The target is ACR, from Archaea.

Target sequence: MIRNKTSKKVLARNLKHCHSAWAKGLGCMFTFSMKHALIFHFKKQAYADLHMFFVFHPIDVLWLDGKKRVVDLEKKLLPFTYRSARCKSKFVLEFEPGTIQKTRTKLGDLIYFANNA

Starting minibinder sequence: GLSRRAKRFLRELARAVRRGRSTAHLFRIVAKYRGLSEEERYQVVDAFRTDPEGRRLLHRMFLQYLREHGLIDDDAED

Predicted complex (target, then binder):
Amino acid sequence: MIRNKTSKKVLARNLKHCHSAWAKGLGCMFTFSMKHALIFHFKKQAYADLHMFFVFHPIDVLWLDGKKRVVDLEKKLLPFTYRSARCKSKFVLEFEPGTIQKTRTKLGDLIYFANNA
Amino acid sequence: GLSRRAKRFLRELARAVRRGRSTAHLFRIVAKYRGLSEEERYQVVDAFRTDPEGRRLLHRMFLQYLREHGLIDDDAED
């Protein structure tokens, strides 16, 4: 489960952790709908650019710092879009489109999820 | 129907996939077409969803990605 602790809303009930370079690169590729949220883990804070090259549905995105605060967000990132990172982040979270709006998630919000390996 | 720009994107992408170009090369093609409208992007999506040739291209792209990461051998599907 992923929760916005600031707005007290659930962002997603089902999630998958992606740690390896190939798993993060794969992400949502080759899908037409989102089955579960994704959490991309980076060993060090970095500029995590995103591409939607083979993702055939829009997504909502949160970039988090090491304290799991929202440092950037994108609503409805479209297929075939390249999105440059504006801030260094430790985690990138991907959700069904509309999740950010429904949960009233904003910059600076604190996010909770279990750090399962 | 597809717009002329969406058709050009699909053709350029398909040609690169058939030639076995790298995932990085395919990303450069996507970047070239960053000006596509939201509607044009969904037109492209629909072409991949509904066309058997589009699904075959997706499979080839997926295999190319796996090969680049050492997850399969070059001839694993043979």

All structures and effects on binding described here came from computational prediction, not from experiment.

## Round 1: position 49

The calculation was indifferent to the binder mutation p.Arg49Lys. Lysine, like arginine, lay against target Phe32 from the binder's third helix, suggesting that either long, positively charged side chain served here. The starting design remained the best design so far.

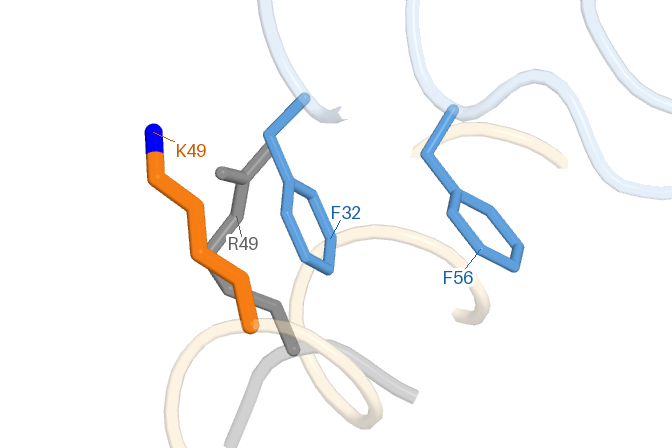
The p.Arg49Lys site with target Phe32 and Phe56, showing the old side chain in gray, the new in orange and target residues in blue. In every panel, a dashed line is a polar contact in that particular model; only those that persist from model to model count as bonds in the text.

## Round 2: positions 26, 41, 45 and 49

The combination of p.Leu26Ile, p.Arg41Trp, p.Val45Leu and p.Arg49Trp was disfavored and discarded. Binder Arg41 had hydrogen-bonded to target Thr81 and the backbone of Pro79 and Phe80, a network tryptophan could hardly reproduce. However, the variant could not be placed reliably on the target, and no single mutation could be blamed.

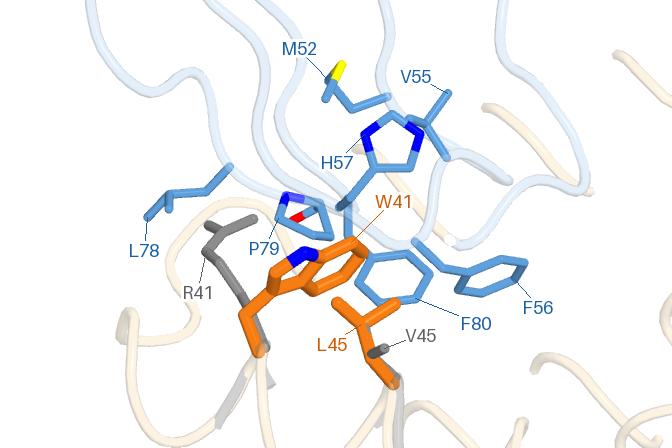
The p.Arg41Trp and p.Val45Leu sites, overlaid on the earlier pose, with target Phe56, Leu78, Pro79 and Phe80.

## Round 3: positions 9, 44, 48 and 49

The calculation disfavored p.Phe9Arg, p.Val44Glu, p.Phe48Leu and p.Arg49Tyr together, and none was kept. Binder Phe9 and Val44 had touched target Phe80, while binder Phe48 had met target Phe56. Charges beside Phe80 may have spoiled a nonpolar contact, although the variant's position was too uncertain to tell.

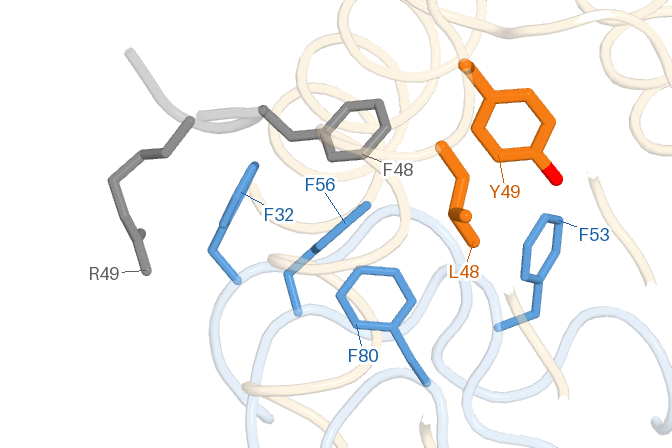
The p.Arg49Tyr and p.Phe48Leu sites, overlaid on the earlier pose, with target Phe32, Phe56 and Phe80.

## Round 4: positions 9, 44, 45 and 71

A variant carrying p.Phe9Tyr, p.Val44Gln, p.Val45Arg and p.Leu71Phe was disfavored and dropped. Binder Val45 had nestled among target Phe32, Phe56, Pro79 and Phe80, plausibly a poor place for a large, charged residue. No dependable complex emerged, and the mutations' separate effects stayed unknown.

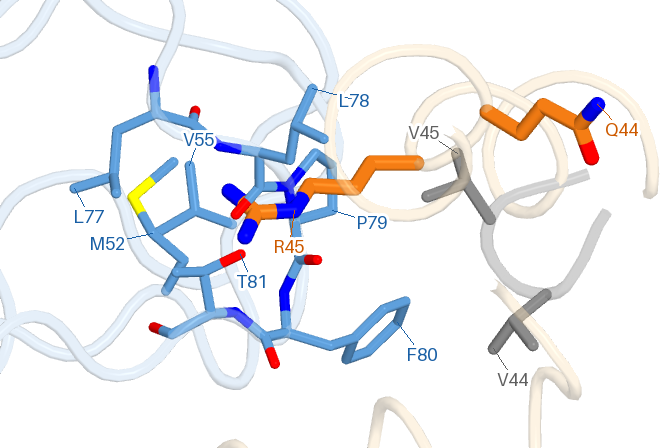
The p.Val45Arg and p.Val44Gln sites, overlaid on the earlier pose, with target Leu78, Pro79 and Phe80.

## Round 5: position 27

On its own, p.Phe27Gly was disfavored and was not retained. The ring in the binder's second helix had rested against target His51 and Phe53, and without it the model found no convincing arrangement. Glycine offered no side chain to cover these residues and may also have loosened the helix.

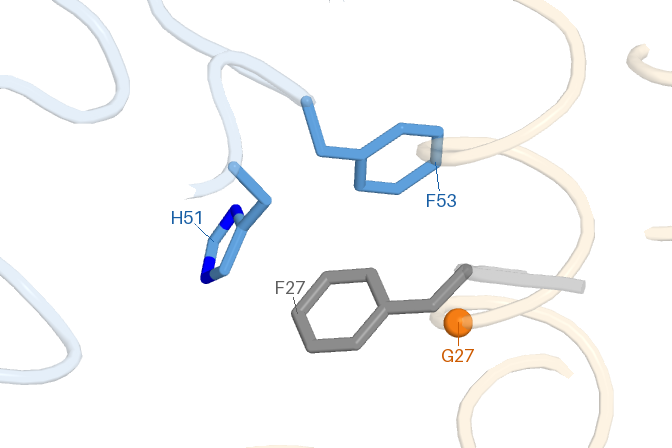
The p.Phe27Gly site, overlaid on the earlier pose, with target His51 and Phe53.

## Round 6: position 41

The calculation also disfavored p.Arg41Glu, so arginine stayed. It had lain along target Leu78 and Phe80 while hydrogen-bonding to the Pro79–Thr81 stretch. Glutamate is shorter and cannot donate hydrogen bonds to backbone carbonyls, which probably explained why the variant had no trustworthy placement.

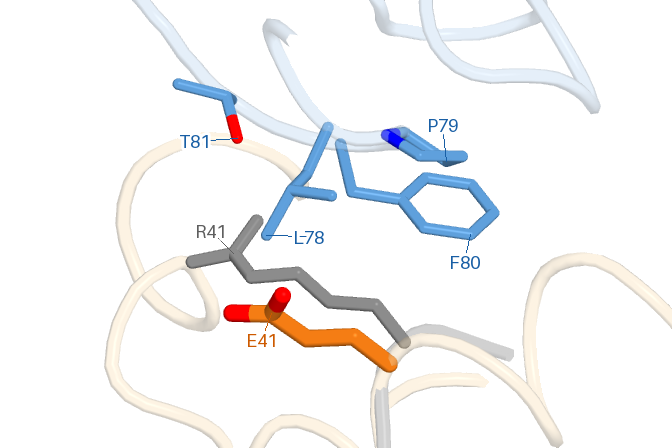
The p.Arg41Glu site, overlaid on the earlier pose, with target Leu78, Pro79, Phe80 and Thr81.

## Round 7: position 58

The mutation p.Leu58Arg was favored, giving a new best design so far. From the fourth helix, both residues touched target Phe32 and Phe56, so the contacts alone did not explain the gain. Arginine may have suited these rings by laying its long chain against them while keeping its polar tip near water.

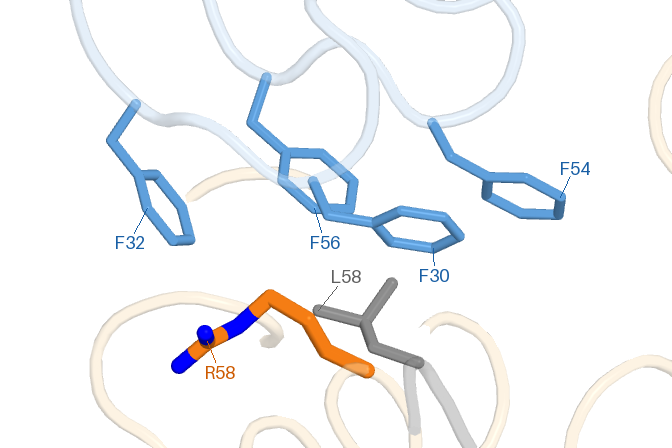
The p.Leu58Arg site with target Phe30, Phe32, Phe54 and Phe56.

## Round 8: positions 27, 48, 61 and 65

Together, p.Phe27Glu, p.Phe48Val, p.Met61Val and p.Tyr65Gly were strongly disfavored and set aside. The original side chains had covered much of the target's nonpolar surface, including Leu26, Met29, Phe30, Phe53, Phe54 and Phe56. Every replacement was smaller, and the combined loss of packing likely left the binder without a well-defined position.

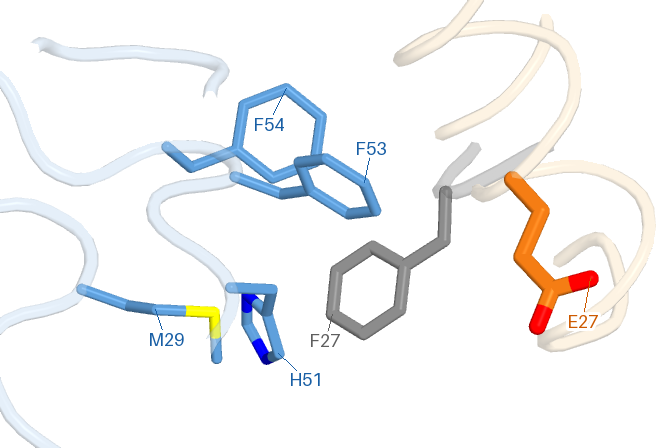
The p.Phe27Glu site, overlaid on the earlier pose, with target Met29, His51, Phe53 and Phe54.

## Round 9: position 62

The calculation favored p.Phe62Lys, which joined Arg58 in the best design so far. Lysine touched target Phe30, just as phenylalanine had. The unchanged contact left the reason open, but a flexible chain with a charged end may have suited a partly exposed site better than a ring.

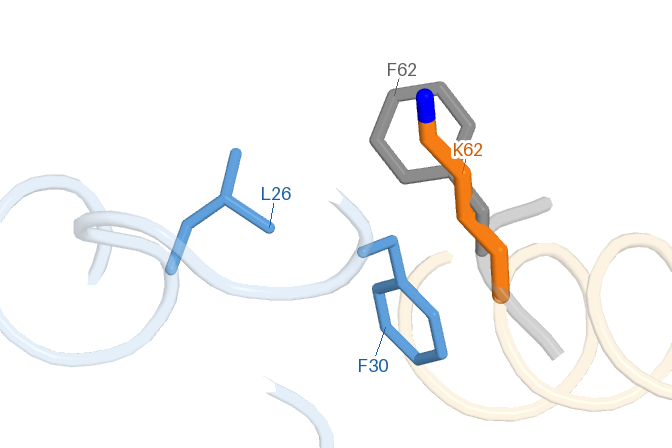
The p.Phe62Lys site with target Leu26 and Phe30.

## Round 10: positions 41, 42, 49 and 65

The set p.Arg41Glu, p.Tyr42Phe, p.Arg49Glu and p.Tyr65Phe was heavily disfavored and was not adopted. The predicted complex was unreliable, as with p.Arg41Glu alone, making the loss of that arginine's hydrogen bonds a likely contributor. Little could be concluded about the binder's tyrosines, which had touched target Pro58 (from position 42) and Leu26, Met29 and Phe30 (from position 65).

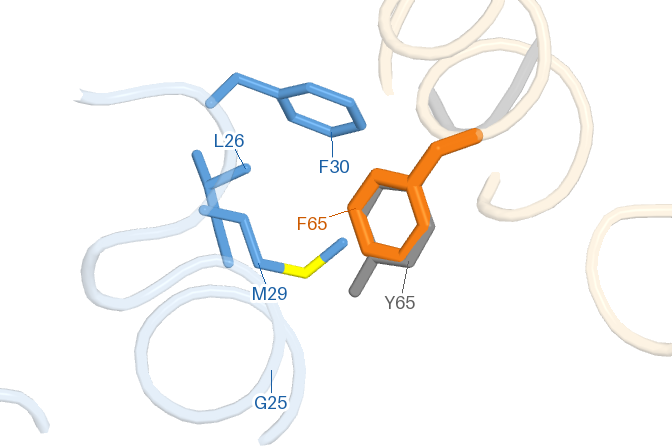
The p.Tyr65Phe site, overlaid on the earlier pose, with target Leu26, Met29 and Phe30.

## Round 11: position 27

The calculation strongly disfavored p.Phe27Ala, and phenylalanine was kept. The ring had spanned target His51, Phe53 and Phe54, whereas alanine reached only Phe53. Because alanine suits helices well, this result suggested that lost packing mattered here, beyond any flexibility glycine had introduced.

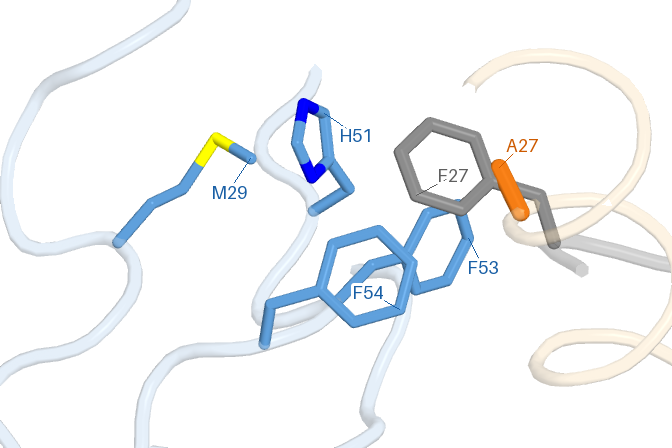
The p.Phe27Ala site with target Met29, His51, Phe53 and Phe54.

## Round 12: position 58

The mutation p.Arg58Gln was neither favored nor disfavored, and arginine remained. Glutamine still met target Phe56 but no longer reached Phe32. Apparently neither that contact nor a positive charge was essential at this position.

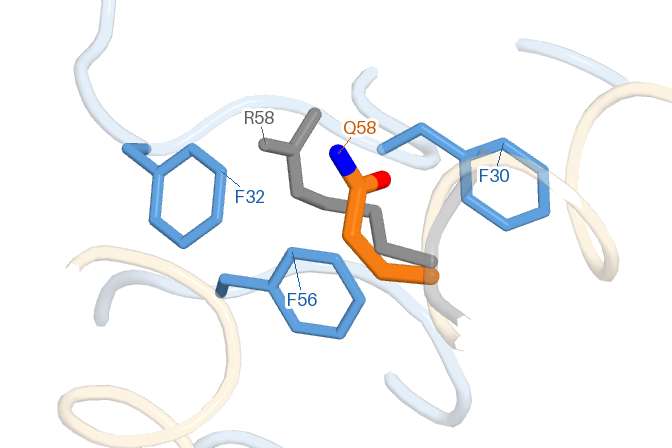
The p.Arg58Gln site with target Phe30, Phe32 and Phe56.

## Round 13: positions 38, 54, 65 and 69

The calculation favored p.Glu38Val, p.Gly54Phe, p.Tyr65Phe and p.His69Met as a group, and all entered the best design so far. Binder Val38 kept the contact with target Leu78 but gave up glutamate's salt bridge to Lys76. Binder Phe65 covered target Leu26, Met29 and Phe30, as tyrosine had.

Binder positions 54 and 69 had no consistent target contact before or after, and binder Phe48 lost touch with target Phe32. These changes neither explained the gain nor singled out a mutation, but the salt bridge and the tyrosine hydroxyl appeared dispensable in this combination.

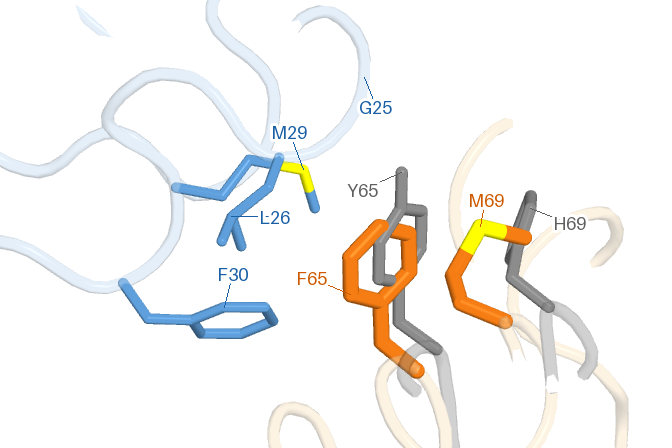
The p.Tyr65Phe and p.His69Met sites with target Leu26, Met29 and Phe30.

## Round 14: position 58

The substitution p.Arg58Val was disfavored and left out. Valine kept target Phe56 but exchanged Phe32 for Phe30, while target Phe32 gained binder Phe48 and lost binder Val45. Since glutamine had given up Phe32 harmlessly, the likelier problem was valine's short, nonpolar, beta-branched side chain, which is also less suited to a helix.

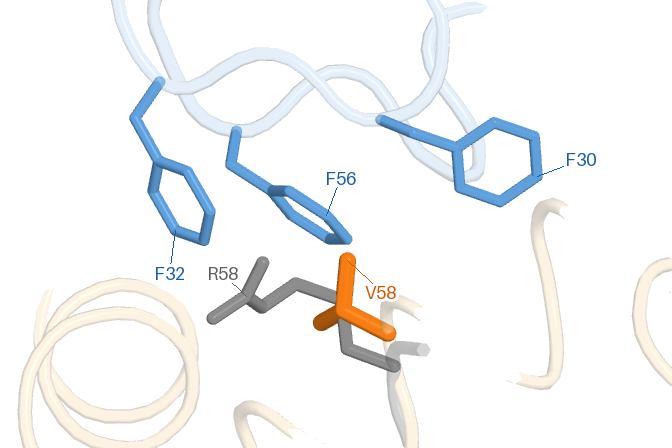
The p.Arg58Val site with target Phe30, Phe32 and Phe56.

## Round 15: position 62

The calculation disfavored p.Lys62Ile by a wide margin, so lysine stayed. Both residues touched target Phe30, and the contacts did not account for the drop. Lysine had now outperformed both phenylalanine and isoleucine, suggesting a preference for a flexible side chain with a polar end.

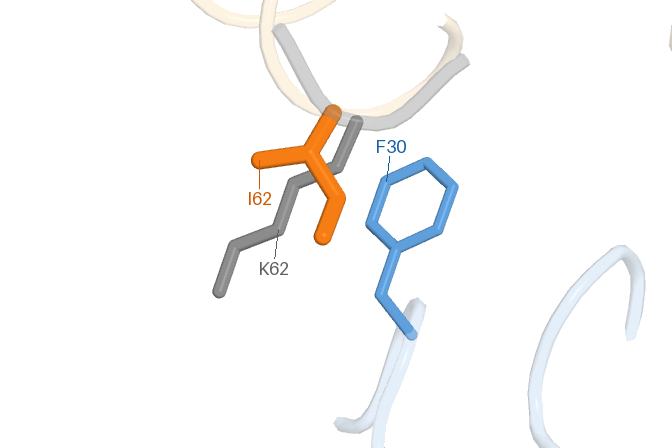
The p.Lys62Ile site with target Phe30.

## Round 16: positions 27, 30, 41 and 45

Combining p.Phe27Ala, p.Val30Ile, p.Arg41Phe and p.Val45Leu was strongly disfavored, and none was carried forward. The variant lacked a credible placement, probably in part because it removed both the ring at binder position 27 and the hydrogen bonds of Arg41. Any effect of enlarging binder Val30, beside target Phe53, Phe54 and Phe80, or binder Val45 could not be separated out.

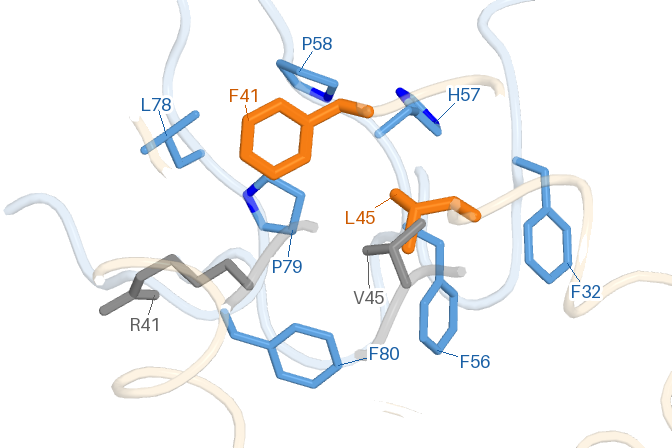
The p.Val45Leu and p.Arg41Phe sites, overlaid on the earlier pose, with target Phe56, Leu78, Pro79 and Phe80.

## Round 17: position 49

The mutation p.Arg49Asn was sharply disfavored and rejected. Asparagine still touched target Phe32 and added a hydrogen bond to the backbone of Phe56. Elsewhere, binder Arg41 lost its bond to target Thr81, and binder Val45 lost contact with target Phe32. Given that lysine had been tolerated, the shorter, neutral residue may have made its new bond at the expense of the helix's overall fit.

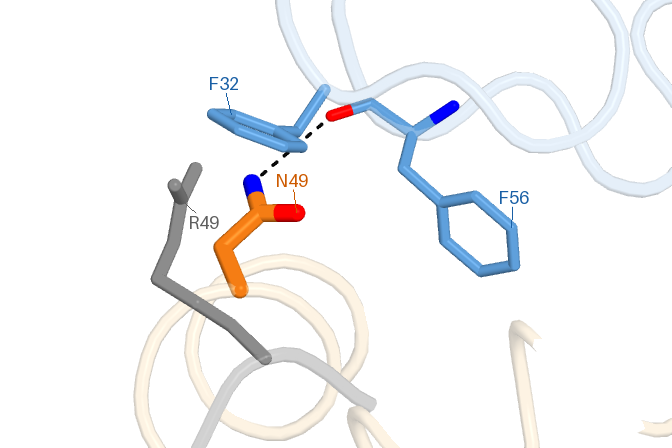
The p.Arg49Asn site with target Phe32 and Phe56.

## What the predictions favored

The best design overall came from round 13 and carried p.Glu38Val, p.Gly54Phe, p.Leu58Arg, p.Phe62Lys, p.Tyr65Phe and p.His69Met. The calculation strongly favored it over the starting design and modelled its interface with confidence.

Final sequence: GLSRRAKRFLRELARAVRRGRSTAHLFRIVAKYRGLSVEERYQVVDAFRTDPEFRRLRHRMKLQFLREMGLIDDDAED

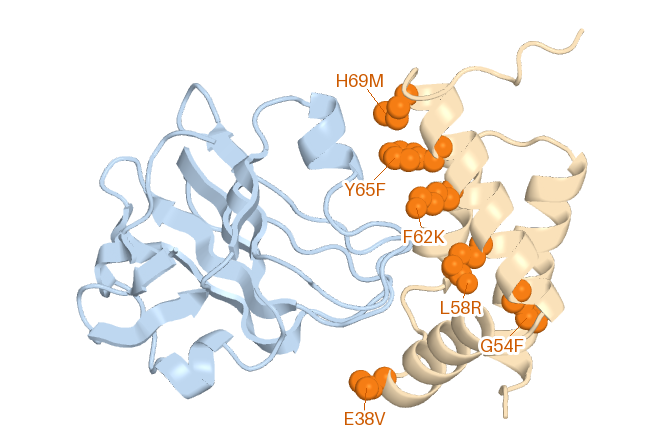
The final complex, with the target in pale blue, the binder in pale orange and side chains that differ from the start as orange spheres.

The predictions favored broad nonpolar coverage of the target's phenylalanine-rich loops, anchored by hydrogen bonds. The clearest needs were a large ring at binder position 27, against target Met29, His51, Phe53 and Phe54, and arginine at position 41, bonding to the target's Pro79–Thr81 stretch. Binder Phe9, Val30, Val44, Val45, Phe48, Met61 and Phe65 supplied surrounding packing, although none was tested alone.

Beside target Phe30, Phe32 and Phe56, the calculation preferred long side chains with polar ends: arginine or lysine at binder position 49, arginine or glutamine at 58, and lysine at 62. The changes to avoid, according to the predictions, were shrinking Phe27, reversing the charge of Arg41, shortening Arg49 to asparagine, and placing beta-branched nonpolar residues at 58 or 62.